Engineer: The target comes from the group of DNA transformation protein and related proteins in Gammaproteobacteria, and may be a single domain: MTASASQKDQDLLELRNLGMASVNILRAIGINTYQDLAQVGAVEAYRRIKARGIHVSKVMLYALQGALMDVHWNDLSPSLKAQLVAEAESPAVSAVEAQ

The starting design is a 79-residue minibinder: NSRLYTEKELMDMIEERAAQIYEAGGYKSFLSSLEIIAEEALEDLAPKLESEKNKKLLKKMVKKFVKLYKKNPYFIFFN

Predicted structure:
């Protein structure tokens, strides 16, 4: 059986909310594992997808955050959804990306 | 006497409801079922709006939703 300590190194396809289409998009922007996604964060990953000219709805943003939290995207609280959207629409630069 | 919704608010509502419908409905592909899903989203959302002005705007935005996602094949789905 998979040990719980190794779940962070799992392929994106094993994460909640993510299927082949979303995983293929993430891989195209250099995000290949849970650890990659966690380091980039859901908001920055979503912004990078849109910067590639790929039109995705805000459901993708919720799906990415839920994948990191192991929570179904539709079960994110309304306040968390609003915060994610506000961050995604802010002109503020992510310090993580700058490194 | 409800306030007027913006186009952005309605599009966000449509997109979220459409994703819920798609996920629950067992559809083989979002694109091939887009118009059915959009009509279901309209049927679900319209009763929640009180004014005819908002309902008319919602109908307009559902048409824009279909047009947008027919042109942009990258609508992302779970699984």
């Amino acid at each position: 059986m998979t040990a719980s300590a190794s779940q962070k190194d799992q392929d994106l396809l094993e994460l909640r909310n993510l299927g082949m289409a979303s995983v293929n998009i993430l891989r195209a922007i250099g995000i290949n594992t849970y650890q990659d996604l966690a380091q980039v964060g859901a908001v920055e990953a979503y912004r990078r997808i849109k910067a590639r000219g790929i039109h995705v709805s805000k459901v993708m943003l919720y799906a990415l955050q839920g994948a990191l939290m192991d929570v179904h995207w539709n079960d994110l609280s309304p306040s968390l959804k609003a915060q994610l959207v506000a961050e995604a629409e802010s002109p503020a630069v992510s310090a993580v990306e700058a490194q | 006497n409800s306030r007027l919704y913006t186009e952005k608010e309605l599009m966000d509502m449509i997109e979220e409801r459409a994703a819920q419908i798609y996920e629950a409905g067992g559809y083989k592909s979002f694109l091939s079922s887009l118009e059915i899903i959009a009509e279901e989203a309209l049927e679900d959302l319209a009763p929640k709006l009180e004014s005819e002005k908002n309902k008319k705007l919602l109908k307009k935005m559902v048409k824009k939703f279909v047009k947008l996602y027919k042109k942009n094949p990258y609508f992302i789905f779970f699984n």

How does it sit?

Analyst: The binder's first helix runs along target Ser57, Lys58, Val59 and Trp73. Its third helix meets target His55, and its C-terminal loop lays aromatic side chains against target Asn17, Ile54, Ser57, Val59 and Trp73. These structures and all the binding outcomes are predictions, with no experimental measurements behind them.

Engineer: In that binder loop, Phe77 only grazes target Gly19 and Ser22. Assess whether the Phe77 to Pro variant is likely to gain or lose affinity.

Analyst: Likely to gain affinity, making it the current lead. The Pro77 backbone hydrogen-bonds to target Gly19 and Ser22, while its ring nestles against target Val59, Met60 and Ala63. Binder Phe78 trades its contact with target Val59 for a backbone hydrogen bond to target Asn17. The compact, rigid ring probably fits this nonpolar patch while steadying the loop.

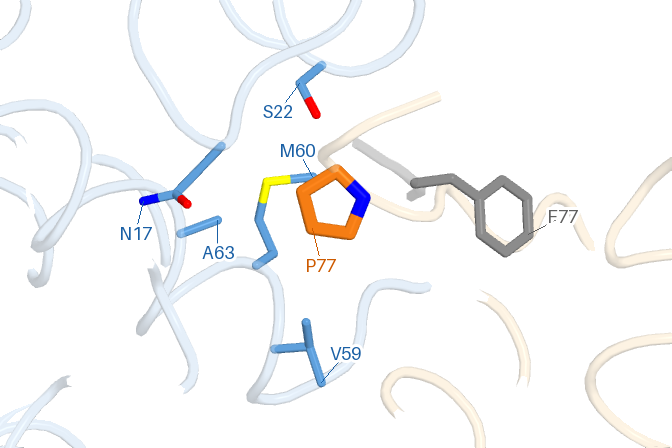
Phe77 to Pro, with the old side chain gray, the new one orange, and target Asn17, Ser22, Val59, Met60 and Ala63 blue. Each close-up shows one of several predicted models, with close polar atoms joined by dashes; the text goes by what most predictions agree on, which may be fewer bonds.

Engineer: Gln20, in the binder's first helix, lies against target Trp73 and hydrogen-bonds to target Asn74; loop residue Ile76 brushes target Ser22. Might Gln20 to Val with Ile76 to Gln bind more poorly?

Analyst: Yes, much poorer binding is expected, and no reliable bound arrangement emerges. Valine cannot make glutamine's side-chain hydrogen bond, but either replacement could be responsible.

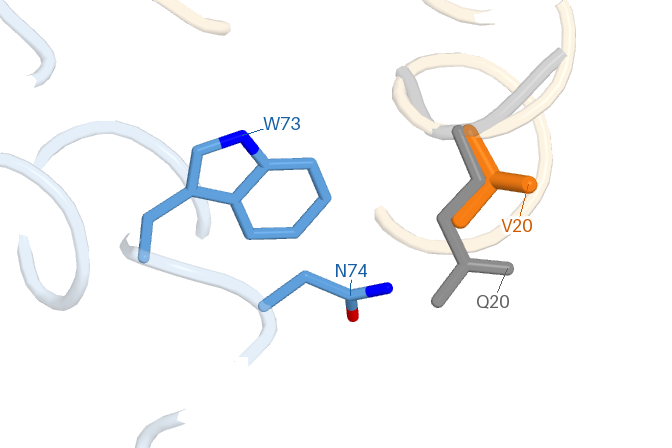
Gln20 to Val, overlaid on the earlier design's pose beside target Trp73 and Asn74.

Engineer: Binder Glu15, in the first helix, rests on target Ser57, and loop residue Tyr74 skims target His55. Does Glu15 to Asp with Tyr74 to Lys impair binding?

Analyst: Yes, predicted binding is severely impaired, with no convincing placement on the target. The shorter acid or the loss of the aromatic ring could remove useful packing; their effects cannot be separated.

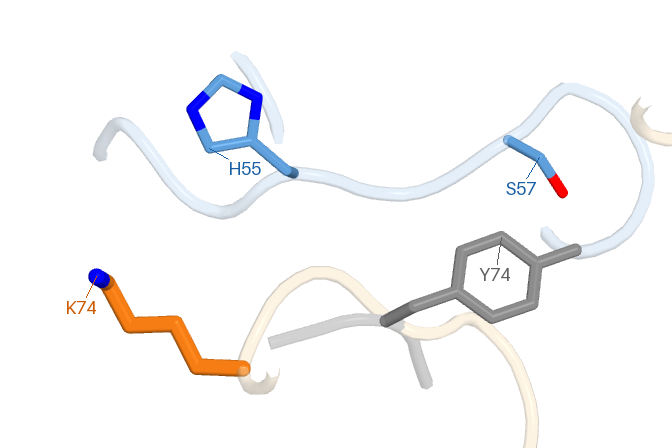
Tyr74 to Lys, superimposed on the earlier pose near target His55 and Ser57.

Engineer: Binder Ile76 has only that faint contact with target Ser22. Is Ile76 to Arg alone likely to gain or lose affinity?

Analyst: Likely to lose a great deal, leaving the complex uncertain. The old contact does not explain this, though a long, charged side chain might disturb the loop's shape.

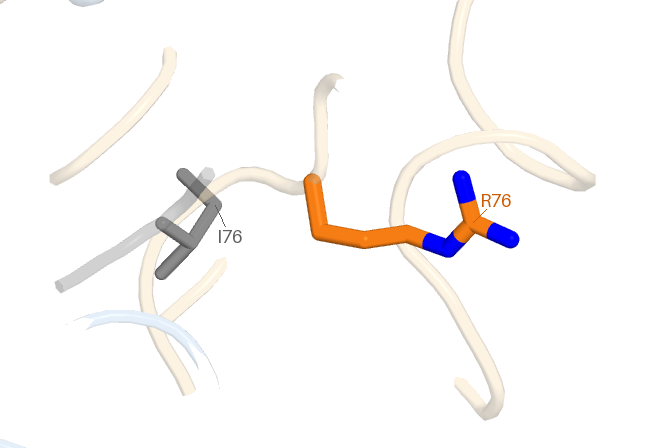
Ile76 to Arg on the earlier pose, with no target residue near enough to draw.

Engineer: Binder Pro77 touches target Val59, Met60 and Ala63 and bonds to target Gly19 and Ser22. Might Pro77 to Leu bind more poorly?

Analyst: Yes, poorer binding is expected. Leu77 still bonds to target Ser22, but leaves the nonpolar patch for target Ala21 and loses the Gly19 bond. Binder Phe78 gives up its bond to target Asn17 and returns to target Val59. Hydrophobic character apparently cannot substitute for proline's shape.

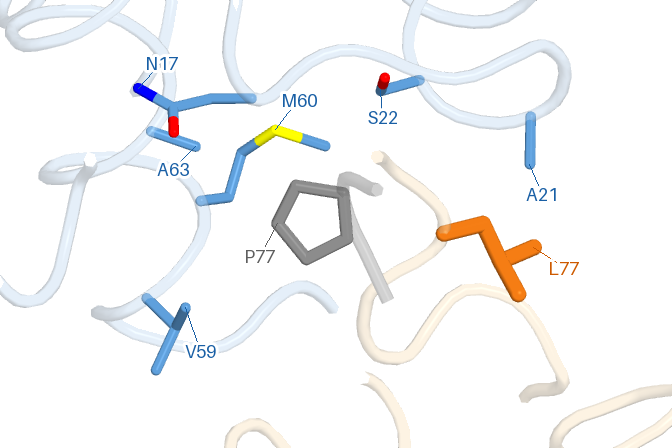
Pro77 to Leu among target Asn17, Ala21, Ser22, Val59, Met60 and Ala63.

Engineer: Does Gln20 to Phe, at the binder position contacting target Trp73 and Asn74, impair binding?

Analyst: Yes, modelled binding is badly impaired, and the binder has no dependable placement. This single replacement suggests that a bulky ring cannot stand in for glutamine's slender, hydrogen-bonding side chain, even beside a tryptophan.

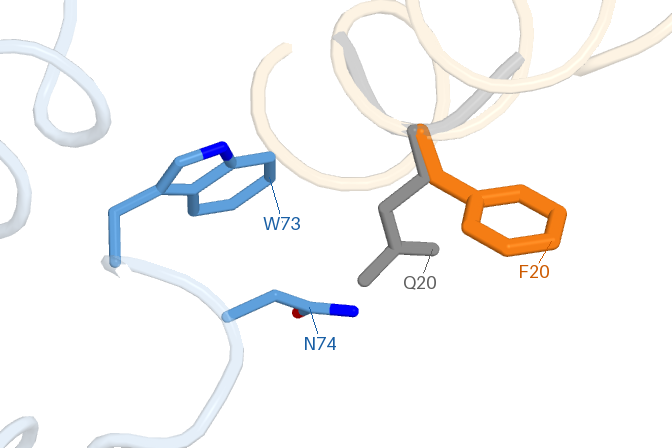
Gln20 to Phe, laid over the earlier pose with target Trp73 and Asn74.

Engineer: Glu16, in the binder's first helix, leans on target Trp73 and forms a salt bridge with target Lys81. Assess Glu16 to Leu together with Gln20 to Asn, which shortens the partner of target Asn74.

Analyst: Likely to lose affinity heavily, with no trustworthy complex. Leucine cannot form the salt bridge, and asparagine may not reach its partner. Either or both could matter.

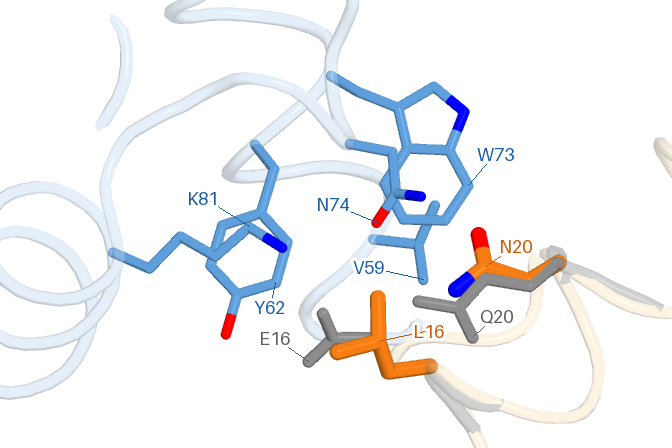
Glu16 to Leu and Gln20 to Asn on the earlier pose, near target Trp73, Asn74 and Lys81.

Engineer: Binder Lys8, in the first helix, pairs with target Glu89 but sits near the positive target Lys58. The terminal Asn79 grazes target Gly19, Met20 and Ala21. Might Lys8 to Glu with Asn79 to Gln bind more poorly?

Analyst: No; it is predicted to bind better, and both replacements join Pro77 in the current lead. Glu8 forms a salt bridge with target Lys58, though it now neighbours the like-charged target Glu89. Gln79 makes backbone hydrogen bonds with target Met20 and Ala21. Lys58 may be the more valuable charge partner, but this pair alone cannot establish that.

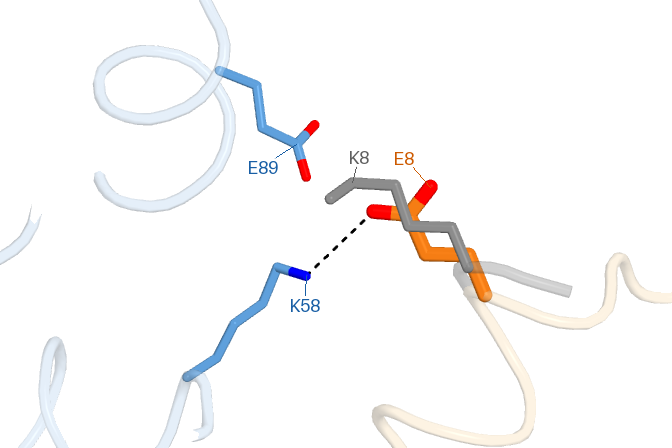
Lys8 to Glu with target Lys58 and Glu89.

Engineer: Binder Glu15 contacts target Ser57, while Phe78 in the loop lies against target Asn17 and Trp73. Does Glu15 to Leu with Phe78 to Trp impair binding?

Analyst: Yes, binding is predicted to suffer. Both new residues keep those partners, and Trp78 adds a backbone hydrogen bond to target Asn17, so the contacts do not account for the decline.

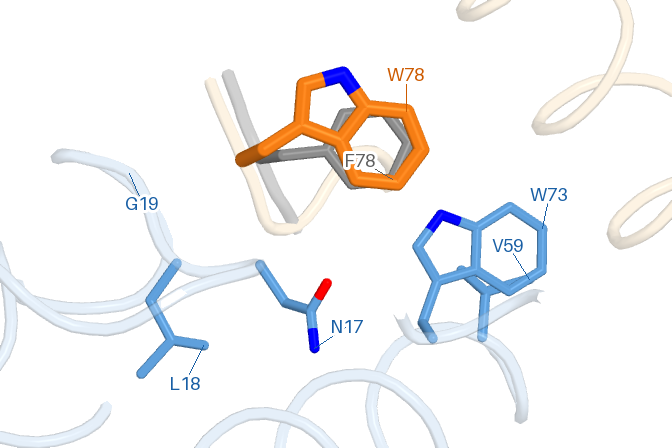
Phe78 to Trp beside target Asn17, Leu18, Gly19, Val59 and Trp73.

Engineer: In the binder's loop, Asn72 rests against target His55, and Ile76 now has no consistent contact. Assess whether Asn72 to Gln with Ile76 to Pro gains or loses affinity.

Analyst: Likely to gain affinity, so both are carried into the current lead. Gln72 hydrogen-bonds to the backbone of target His55, and binder Phe75 picks up target Val59. Pro76 has no lasting target contact. Glutamine's extra reach may enable the bond, and proline may stiffen the loop, but neither is tested alone.

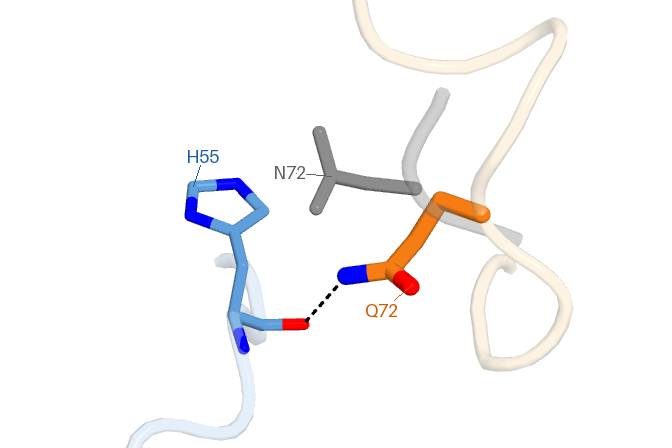
Asn72 to Gln next to target His55.

Engineer: Leu68, in the binder's third helix, touches target His55, and Glu15 still meets target Ser57. Might Glu15 to Lys with Leu68 to Thr bind more poorly?

Analyst: Yes, far poorer binding is expected, without a credible docked structure. Lys15 could be repelled by target Lys58, and the smaller threonine could weaken the third helix's packing.

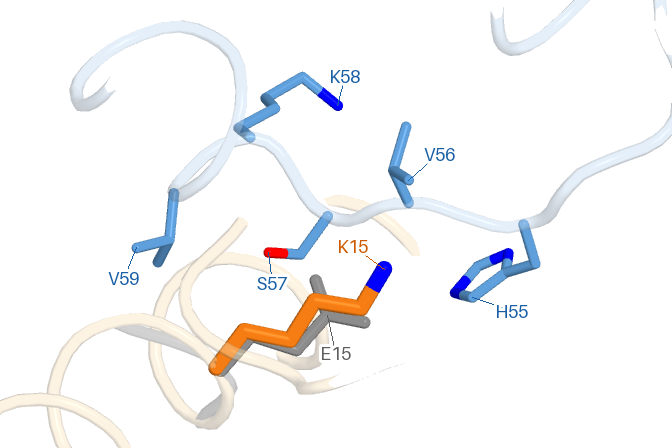
Glu15 to Lys, overlaid on the earlier pose along target His55 through Val59.

Engineer: Binder Pro77 still bonds to target Gly19 and Ser22 and covers target Val59, Met60 and Ala63. Does Pro77 to Leu impair binding now that Pro76 precedes it?

Analyst: Yes, computed binding is impaired here too. Leu77 keeps both hydrogen bonds and touches target Ser22 and Met60, but loses Val59 and Ala63. Binder Phe75 also comes off target Ser57 and Val59, suggesting that Pro77 helps position its neighbours.

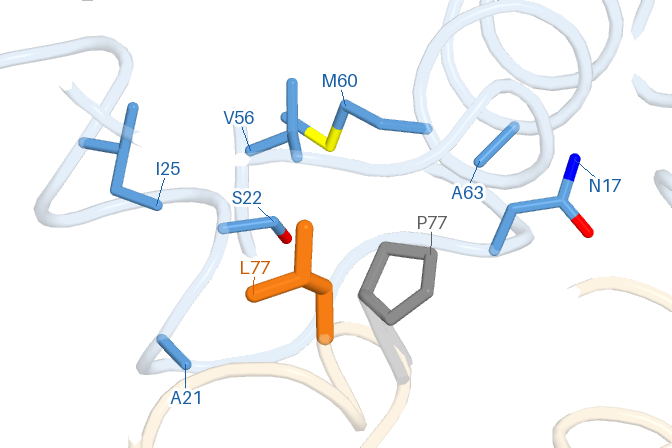
Pro77 to Leu with nearby target residues including Ser22, Ile25, Met60 and Ala63.

Engineer: In the binder's first helix, Glu16 engages target Trp73 and Lys81, and Ala19 tucks against target Val59 and Trp73. Is Glu16 to Met with Ala19 to Leu likely to gain or lose affinity?

Analyst: Likely to lose substantially. Met16 touches target Tyr62 and Trp73, but the salt bridge is gone. Leu19 keeps alanine's partners. Despite some new contacts elsewhere, binder Tyr74 loses target Ile25, and Phe75 loses target Ser57 and Val59. The missing charge may be costly, or the larger leucine may displace the loop.

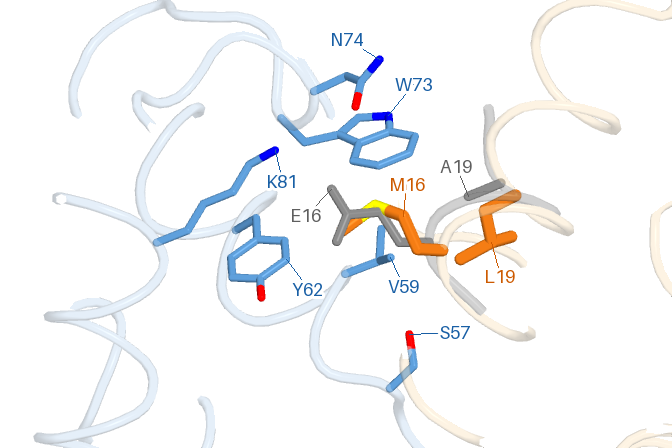
Glu16 to Met and Ala19 to Leu near target Val59, Tyr62, Trp73 and Lys81.

Engineer: Might Pro77 to Ala, changing the binder residue seated on target Val59, Met60 and Ala63, bind more poorly?

Analyst: Yes, much poorer binding is expected. Ala77 retains the hydrogen bonds to target Gly19 and Ser22 but loses the nonpolar patch, and binder Phe75 again leaves target Ser57 and Val59. Those bonds appear insufficient without the ring's packing and rigidity.

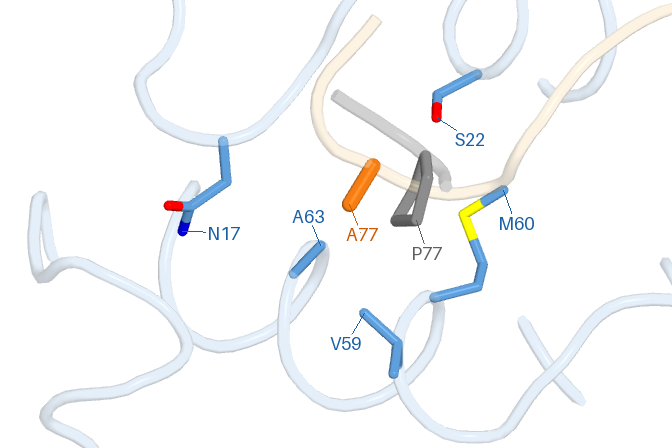
Pro77 to Ala among target Asn17, Ser22, Val59, Met60 and Ala63.

Engineer: Binder Glu8 pairs with target Lys58, and Glu15 sits on target Ser57. Does Glu8 to Asp with Glu15 to His impair binding?

Analyst: Yes, predicted binding falls sharply. Asp8 has no stable target contact, while His15 still meets target Ser57. Aspartate seems too short for the salt bridge, although losing Glu15 may also contribute.

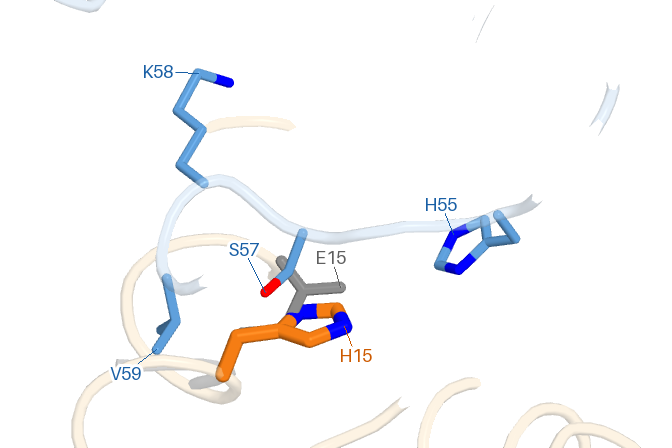
Glu15 to His beside target His55, Ser57, Lys58 and Val59.

Engineer: Binder Glu16 reaches target Trp73 and Lys81, and loop residue Pro73 just brushes target Ala21. Assess Glu16 to Asp with Pro73 to Arg.

Analyst: Likely to lose affinity. Asp16 lacks the salt bridge and only skims target Val59, Tyr62 and Trp73, while Arg73 finds no regular partner. Binder Gln72 gains packing against target His55, but Gln20 loses its bond to target Asn74. The acid's length probably matters, though removing the loop proline could also hurt.

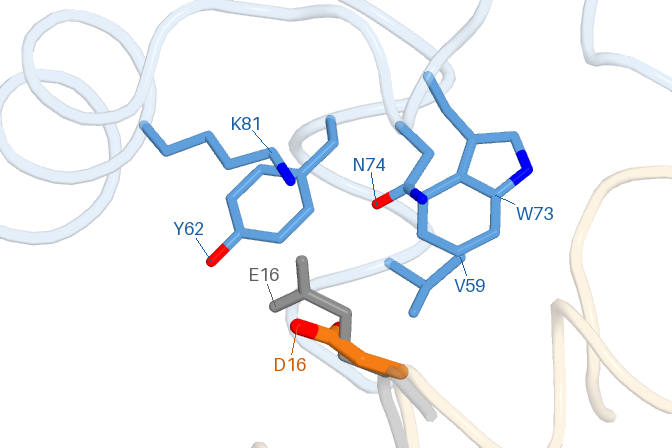
Glu16 to Asp with target Val59, Tyr62, Trp73, Asn74 and Lys81.

Engineer: Binder Glu8 and Glu16 pair with target Lys58 and Lys81, respectively. Might Glu8 to Ile with Glu16 to Arg bind more poorly?

Analyst: Yes, far weaker binding is expected, and the bound geometry is unresolved. Neither replacement can keep its lysine salt bridge, and arginine probably adds repulsion from target Lys81.

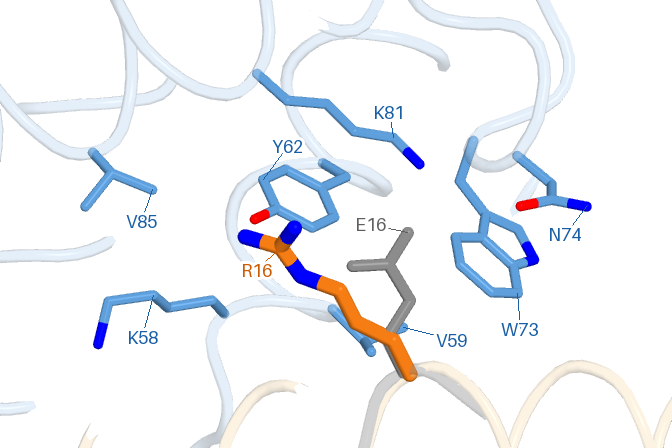
Glu16 to Arg on the earlier pose, near target Lys58, Tyr62, Trp73 and Lys81.

Engineer: Asp12, in the binder's first helix, lies against target Lys58 in a salt bridge. Does Asp12 to Ser impair binding when combined with Glu16 to His, opposite target Trp73 and Lys81?

Analyst: Yes, modelled binding is greatly impaired, with no reliable fit to the target. Serine and a mostly neutral histidine presumably cannot complement the lysines as the acids do, though each one's share is unknown.

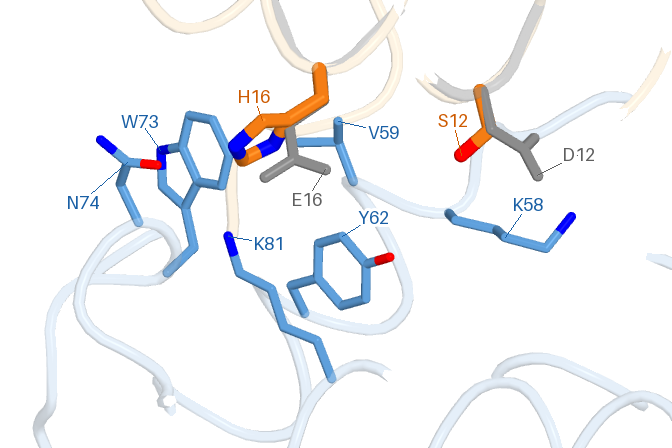
Asp12 to Ser and Glu16 to His, superimposed on the earlier pose near target Lys58, Trp73 and Lys81.

Engineer: In the current lead, Gln79 now only lightly contacts target Gly19, Met20 and Ala21. Assess whether reverting Gln79 to Asn gains or loses affinity.

Analyst: Likely neither; predicted affinity roughly holds, and the current lead keeps Gln79. Asn79 grazes the same residues, and binder Phe78 regains its backbone bond to target Asn17. This suggests that Lys8 to Glu supplies most of the earlier paired gain, although the loop has since changed.

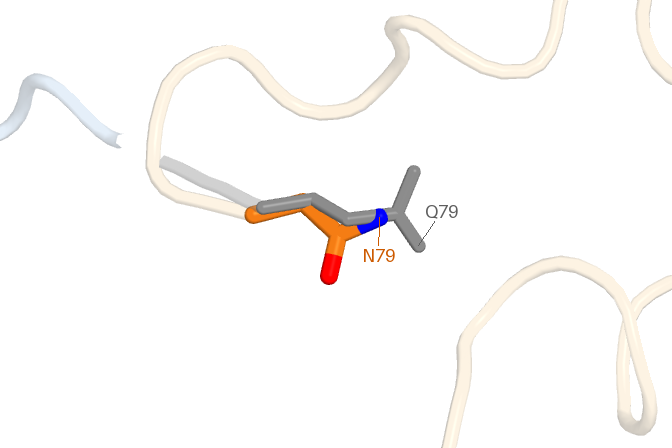
Gln79 to Asn, with no target residue close enough to show.

Engineer: Which design is best overall?

Analyst: The current lead, which carries Lys8 to Glu, Asn72 to Gln, Ile76 to Pro, Phe77 to Pro and Asn79 to Gln. It is predicted to bind far better than the starting design, with a confidently modelled interface.

Its sequence is: NSRLYTEEELMDMIEERAAQIYEAGGYKSFLSSLEIIAEEALEDLAPKLESEKNKKLLKKMVKKFVKLYKKQPYFPPFQ

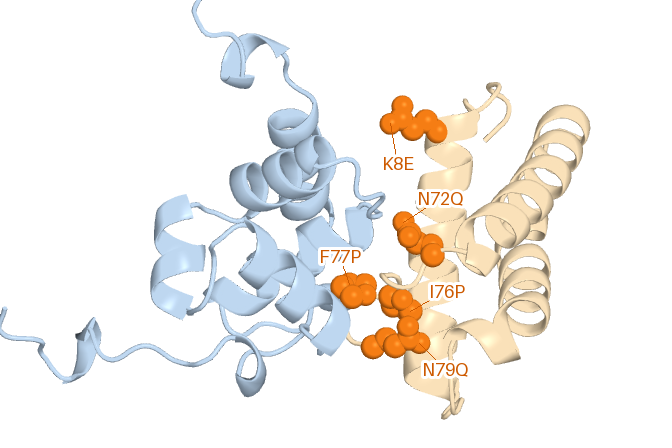
The whole final complex, with the target pale blue, the binder pale orange, and side chains that differ from the start as orange spheres.

Engineer: What does this target want from a binder?

Analyst: The predictions favor an acidic face on the binder's first helix, with Glu8 and Asp12 meeting target Lys58, Glu16 reaching target Lys81, and Glu15 on target Ser57. Around target Trp73, they favor a small Ala19 and the hydrogen-bonding Gln20, with Glu23 bonding to target His72 and Trp73. Binder Leu68, Tyr69 and Gln72 gather around target His55.

In the loop, the clearest preference is Pro77, which combines backbone hydrogen bonds with a ring seated on target Val59, Met60 and Ala63. The binder's aromatic Tyr74, Phe75 and Phe78 extend that packing. Proline is accommodated at position 76, and either amide serves at 79.

Single replacements argue against phenylalanine, leucine or alanine at 77, arginine at 76 and phenylalanine at 20. The predictions also discourage shortening, neutralizing or reversing the helix's acids, although that evidence comes from paired replacements.